Student: The target is a bacterial GCN5-related N-acetyltransferase.

Target sequence: MITLIKPSLHLEPEYLDYVSEWQESGESIVPSVVSKTFLPLEDFLEEQEQEERVAPTNWVTHSTYWLYDGETIVGAVNFRHDLNDQLQQVGGHIGYGIRPSARNKGYATEGLRQALEFARKRGLAFVLITCSADNTASGRVILTNGGQEIESYIKEDGTRVRRFIIPL

Starting minibinder: MKLTPQQKKQALSIRNFLKQQLEKKGKVSESNYKIYASLAKILLKKKGFDTSGLTLEVFKEILKSKSDEDFLKKFEKFYKKAR

Structure prediction before any mutation:
């Protein structure tokens, strides 16, 4: 059973293991907020607490969670509390990612389901979620959580971003 | 085609909800209107409405309504045209 938890120093060994796996995979860490691995964890946590209350320059307030199974950090979720112009096109309200070794176990689907509860408690009318068109697994996760596809966004380089609305 | 009393209540509820959400944003961009038009289609479809005629332009016109009665008149007009 996995749970979305607030990041904490008590889990620093688990965090370092999590980051190490992403780095060894050669993949970029998703969600991108968690890619700040150059910061000591304590500094990252302080930054996340501040940004949860006060929007960074040209951004929105947001919350970051770890997906935790009781032993391992299997993934992370970033919940953006509002949408700026960029987030309406790419990124949306909720970004998530699962570490390579933990994929295909339903963790993304359950993580998104729990993130939607946070969005409901915050009073959001809907959640916008996006994924790259070639990421069929992420599309299935969103659809399983009640996503209804809307018009895609086409980046300047021609790549297609699928966009979904989940009414709350 | 005329809306039933239940359909009128449902359409009003959705319109008022969307108007309230847009008012919270203050300044509304073209991109905002596109997102909320898509949300309107989704919410209306869930209530059994045919949304094929609900273009962005129609959506903006409906949101400019001054009263519940004005909205229902505009919505019923566009709903009839779409069919």
């Amino acid at each position: 059973m996995i749970t979305l938890i607030k990041p904490s120093l008590h889990l620093e060994p688990e965090y370092l293991d999590y980051v190490s796996e992403w780095q060894e995979s050669g993949e970029s860490i998703v969600p991108s907020v968690v890619s700040k691995t150059f910061l000591p964890l304590e500094d990252f946590l302080e930054e996340q607490e501040q940004e949860e209350r006060v929007a960074p320059t040209n951004w929105v307030t947001h919350s970051t969670y770890w997906l935790y199974d009781g032993e391992t950090i299997v993934g992370a979720v970033n919940f953006r509390h509002d949408l700026n112009d960029q987030l309406q096109q790419v990124g949306g309200h909720i970004g998530y990612g699962i570490r390579p070794s933990a994929r295909n176990k339903g963790y993304a689907t359950e993580g998104l389901r729990q993130a939607l509860e946070f969005a409901r408690k915050r009073g959001l009318a809907f959640v916008l979620i996006t994924c790259s068109a070639d990421n069929t697994a992420s599309g299935r996760v969103i659809l399983t959580n009640g996503g209804q596809e809307i018009e895609s966004y086409i980046k300047e380089d021609g790549t297609r971003v699928r966009r979904f609305i989940i009414p709350l | 085609m005329k809306l039933t009393p239940q359909q009128k209540k449902q359409a009003l509820s959705i319109r008022n909800f969307l108007k309230q959400q847009l008012e919270k944003k203050g300044k509304v961009s073209e991109s905002n209107y596109k997102i909320y038009a898509s949300l309107a289609k989704i919410l209306l479809k869930k209530k059994g409405f045919d949304t094929s005629g609900l273009t962005l332009e129609v959506f903006k016109e409906i949101l400019k309504s001054k009263s519940d009665e004005d909205f229902l008149k505009k919505f019923e007009k566009f709903y009839k045209k779409a069919r």

All structures and outcomes here are predicted rather than measured, so real binding may differ.

The first step is K24R, in the binder's first helix. What happens?

Tutor: Predicted binding is essentially unchanged. Lys24 has no stable contact with the target, and the arginine variant cannot be placed reliably, so the contacts offer little explanation. The starting design remains the parent, the best design so far, on which the next mutation is made.

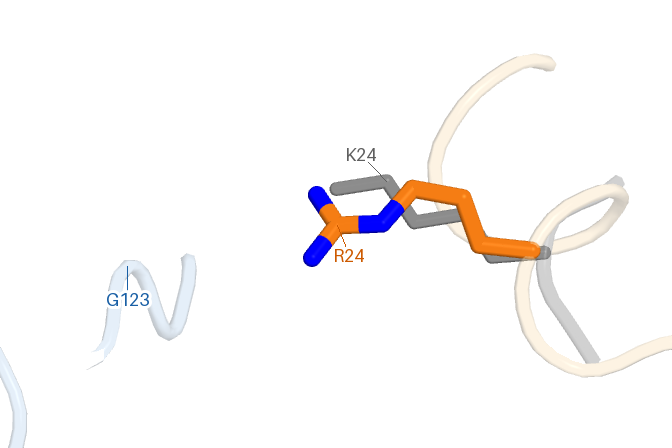
K24R near the target's Gly123, with the old side chain in gray, the new one in orange and the target in blue. Each close-up shows one of several predicted models, with close polar atoms joined by dashes; the text follows the consensus of the predictions, so the two can differ.

Student: What about I42V, in the second helix?

Tutor: The calculation strongly favors it, and it becomes the parent. Ile42 lies against the target's Gln148, Ile165 and Pro167; valine, a carbon smaller, keeps Gln148 and Pro167. Elsewhere, binder Ser31 gains a hydrogen bond to target Asp85, while binder Asn32 loses one to target Gln88. A smaller hydrophobic side chain may let the helix settle more comfortably.

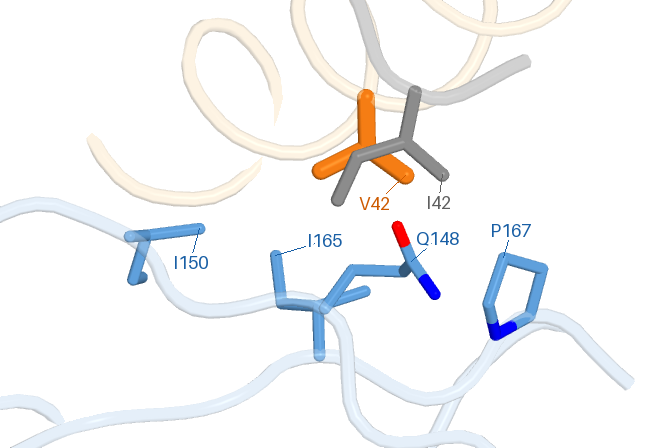
I42V with the target's Gln148, Ile150, Ile165 and Pro167.

Student: How does S31G fare, near the start of that helix?

Tutor: Predicted binding is greatly reduced, so Ser31 stays. Serine hydrogen-bonds to the target's Asp85 and Gln88, whereas glycine only grazes Gln88. Losing the hydroxyl probably removes a polar anchor, and glycine may also loosen the helix.

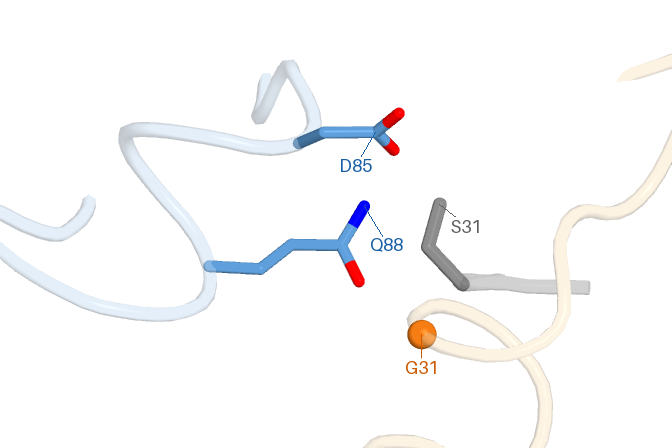
S31G beside the target's Asp85 and Gln88.

Student: And S13R, in the first helix?

Tutor: The calculation has no real preference, and the parent is kept. Neither serine nor arginine makes a lasting contact with the target, so the added charge seems to have no partner.

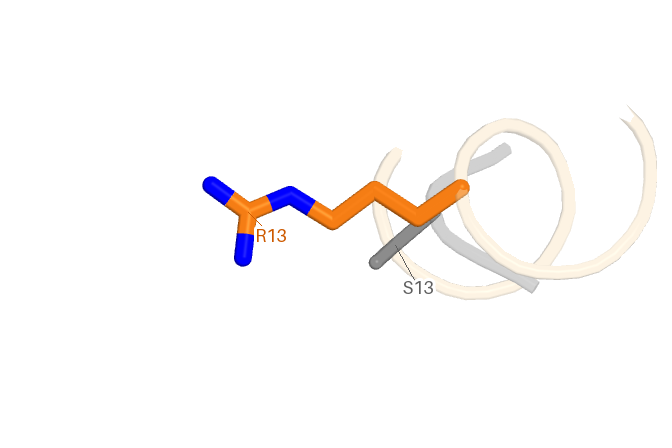
S13R, with no target residue near enough to be shown.

Student: The next step is Q21Y, further along that helix.

Tutor: It is far inferior by the score and is dropped. Gln21 rests on the target's Ala125. Tyrosine reaches Phe126 as well, and binder Asn32 recovers a hydrogen bond to target Gln88. These gains do not explain the result, though the bulky ring may be hard to accommodate.

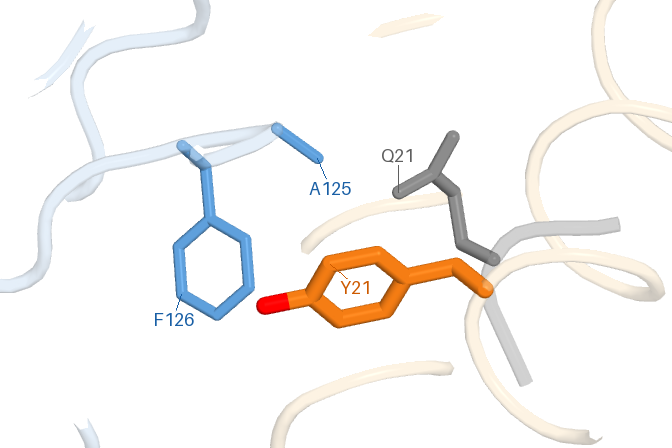
Q21Y with the target's Ala125 and Phe126.

Student: What does S38E do in the second helix?

Tutor: It leaves predicted binding about the same, and Ser38 is retained. Both side chains lie against the target's Ile150. Glutamate also brings its negative charge near the target's Glu151, but any repulsion appears to be small or offset.

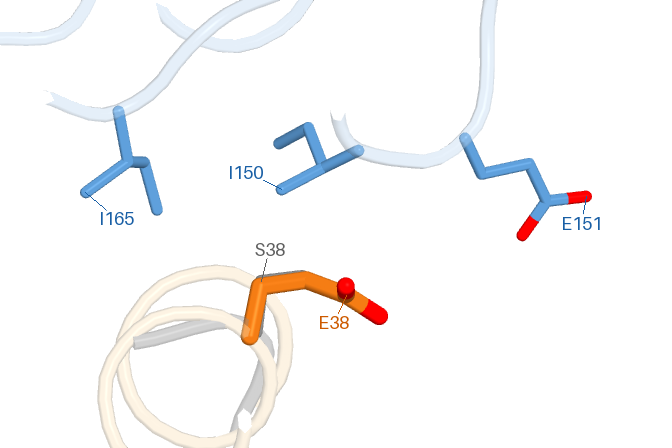
S38E among the target's Ile150, Glu151 and Ile165.

Student: And N32M, earlier in the same helix?

Tutor: Predicted binding is improved, and the new parent carries Met32 with Val42. Asn32 only brushes the target's Gln88. Methionine nestles against both Leu83 and Gln88, with a backbone hydrogen bond to the latter. Meanwhile, binder Ser31 trades its hydrogen bond to target Asp85 for one to Gln89. A flexible, nonpolar side chain plausibly suits the target's leucine better than a short amide does.

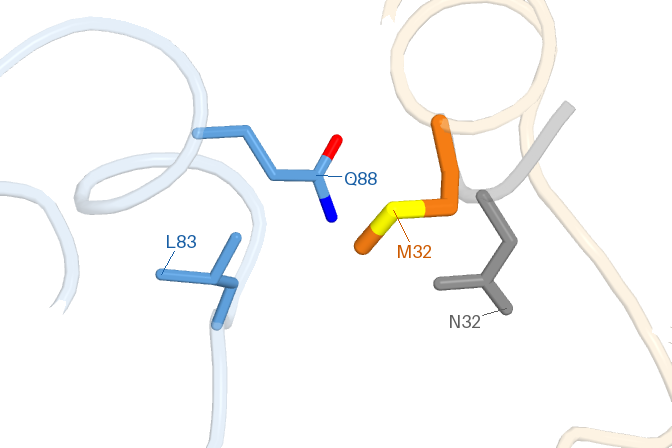
N32M beside the target's Leu83 and Gln88.

Student: One helical turn along, what comes of I35S?

Tutor: It is heavily disfavored by the calculation, so Ile35 remains. Isoleucine sits against the target's Gln88 and Phe126. The serine variant has no reliable predicted placement, but a small polar group would presumably be a poor substitute for that nonpolar surface.

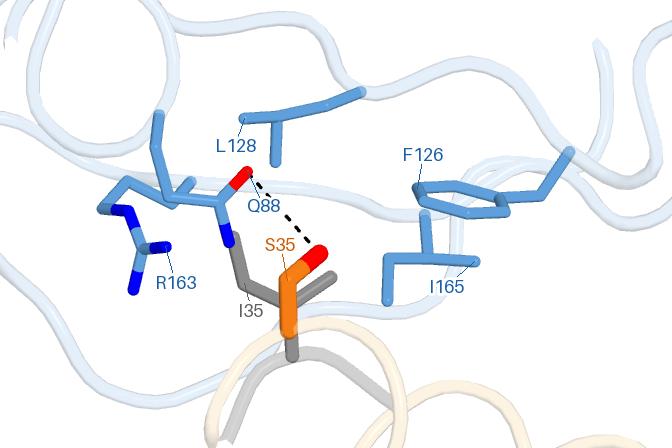
I35S with the target's Gln88, Phe126, Leu128, Arg163 and Ile165.

Student: Another turn along is L39E. How does it compare?

Tutor: Predicted binding is sharply reduced, and the parent stands. Leu39 covers a hydrophobic patch formed by the target's Phe126, Ile165 and Pro167. With glutamate, the binder's placement is uncertain. A likely reason is the cost of taking a charge out of water and setting it against nonpolar residues.

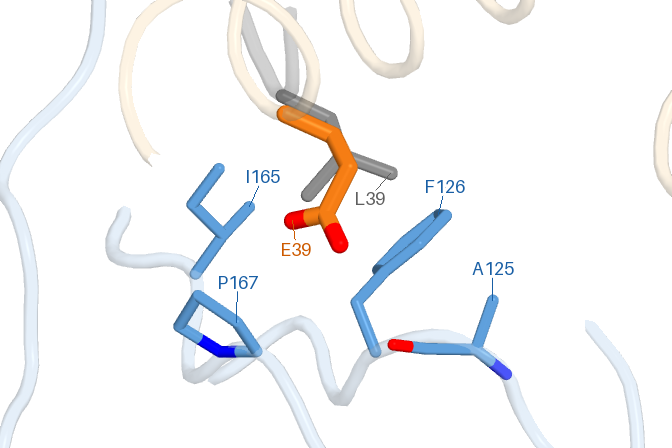
L39E with the target's Ala125, Phe126, Ile165 and Pro167.

Student: What about Y36F, also in the second helix?

Tutor: The two designs are about level by the score, so Tyr36 is kept. Either ring leans on the target's Phe126, which suggests that the hydroxyl contributes little.

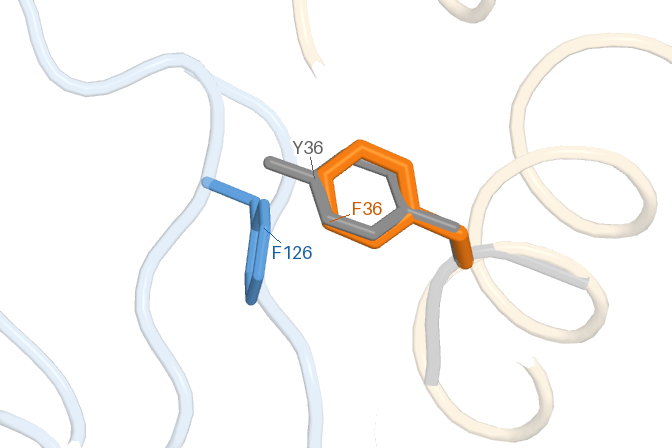
Y36F next to the target's Phe126.

Student: Back at position 39, what does L39V give?

Tutor: A design that is much inferior by the score, and it is set aside. Valine still meets the target's Phe126 and Ile165 but no longer reaches Pro167, and binder Ser31 loses its hydrogen bond to target Gln89. Being hydrophobic is apparently not enough. Valine branches right beside the backbone, a shape that may fit poorly at this spot.

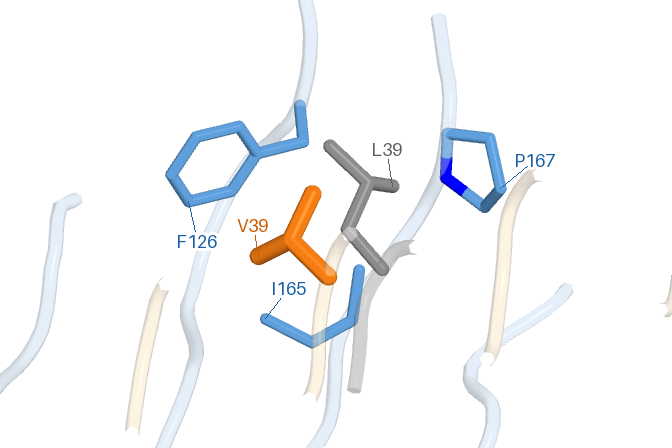
L39V facing the target's Phe126, Ile165 and Pro167.

Student: And Y36I?

Tutor: The calculation disfavors it, and Tyr36 again stays. Isoleucine touches the target's Phe126 just as tyrosine does, so the partner is the same. Since phenylalanine is tolerated, I infer that a flat aromatic ring suits that partner better than a branched aliphatic group.

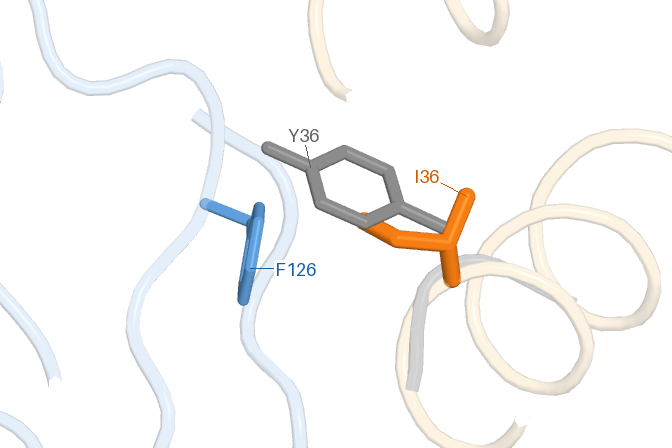
Y36I next to the target's Phe126.

Student: How does the step to L39A turn out?

Tutor: It is superior by the score, so Ala39 joins Met32 and Val42 in the parent. Alanine keeps the contact with the target's Phe126 but gives up Ile165 and Pro167, and the binder shifts position. In its first helix, Phe17 now meets target Leu124 and Phe126, and Leu18 also reaches Phe126. In exchange, binder Gln21 leaves target Ala125, binder Ile35 leaves Phe126, and binder Ser31 loses its hydrogen bond to target Gln89.

Valine also loses Pro167, so that loss alone cannot decide the outcome. Perhaps alanine is small enough to allow a new seating, while valine disturbs the old fit without opening another.

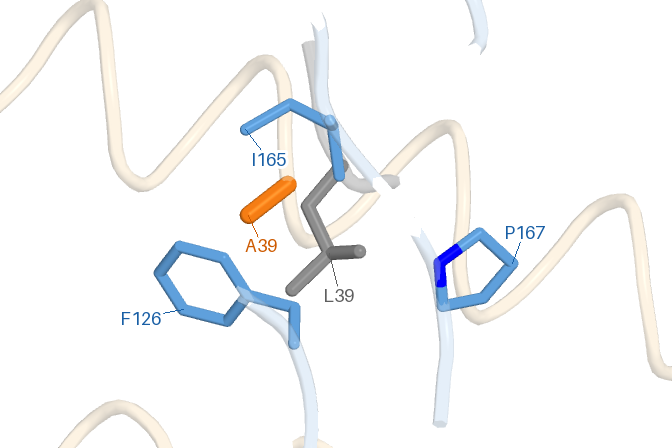
L39A facing the target's Phe126, Ile165 and Pro167.

Student: What does Q21Y do on this parent?

Tutor: Once more it is strongly disfavored by the calculation, and Gln21 stays. Glutamine now only skims the target's Asp82 and Leu124. Tyrosine forms a hydrogen bond to Asp82, but the binder's Leu18 and Leu43 both come away from target Phe126. The ring may obstruct close packing, at a cost the new bond does not repay.

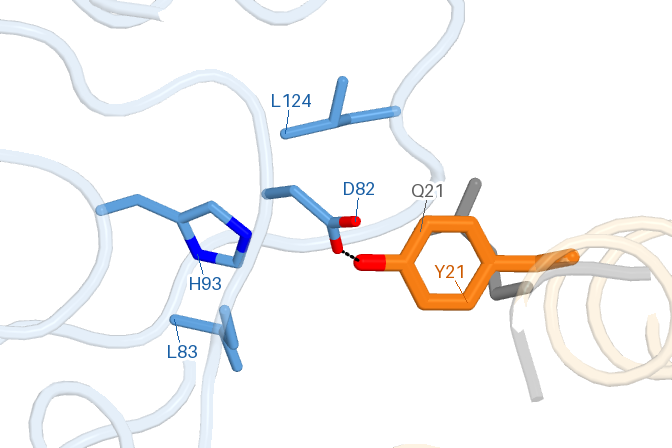
Q21Y among the target's Asp82, Leu83, His93 and Leu124.

Student: And L43S, in the second helix?

Tutor: Predicted binding is much reduced, so the mutation is not kept. Leu43 lies across the target's Ala125, Phe126 and Pro167, while serine holds no consistent contact. Binder Ile35 regains target Phe126, but binder Phe17 loses it, and binder Lys46 parts from target Pro167. Leucine's nonpolar bulk seems to support the surrounding packing too.

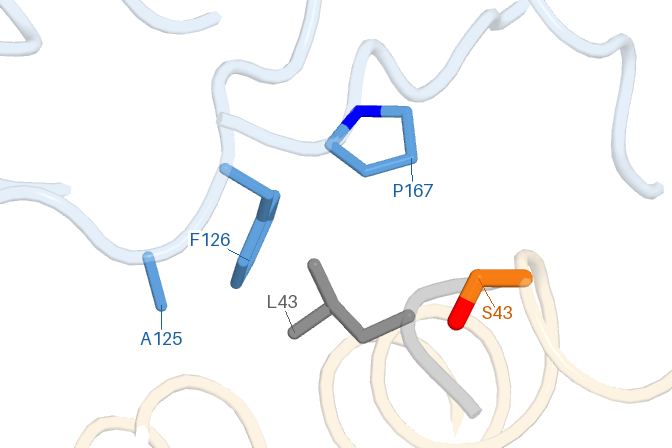
L43S with the target's Ala125, Phe126 and Pro167.

Student: Which design is best overall?

Tutor: The one carrying N32M, L39A and I42V. It is far superior to the start by the score, and its interface is predicted with confidence.

Final sequence: MKLTPQQKKQALSIRNFLKQQLEKKGKVSESMYKIYASAAKVLLKKKGFDTSGLTLEVFKEILKSKSDEDFLKKFEKFYKKAR

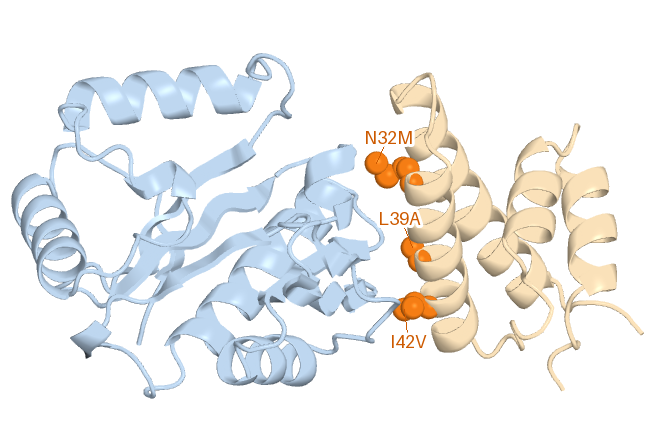
The final complex, with the target in pale blue, the binder in pale orange and side chains that differ from the start as orange spheres.

Student: So what does this target want from a binder?

Tutor: The predictions favor nonpolar cover around the target's Phe126, supplied by the binder's Phe17, Leu18, Tyr36, Ala39 and Leu43. Among the residues tried, they prefer an aromatic ring at 36, leucine at 43, and smaller hydrophobic side chains at two places: alanine at 39, and valine at 42 against the target's Gln148, Ile165 and Pro167.

Around the target's Gln88, they favor a hydrogen-bonding serine at binder position 31, isoleucine at 35, and methionine at 32, which also reaches target Leu83. The final model additionally has a salt bridge from binder Lys25 to target Asp82 and a hydrogen bond from binder Ser29 to target Asp85, though no mutation tests these.

The predictions argue against glycine at 31, serine at 35 or 43, isoleucine at 36, glutamate or valine at 39, and tyrosine at 21. New charges at 13 and 38 bring no computed gain. Overall, they favor side chains sized to let both helices sit against the target, even when an individual residue gives up contacts.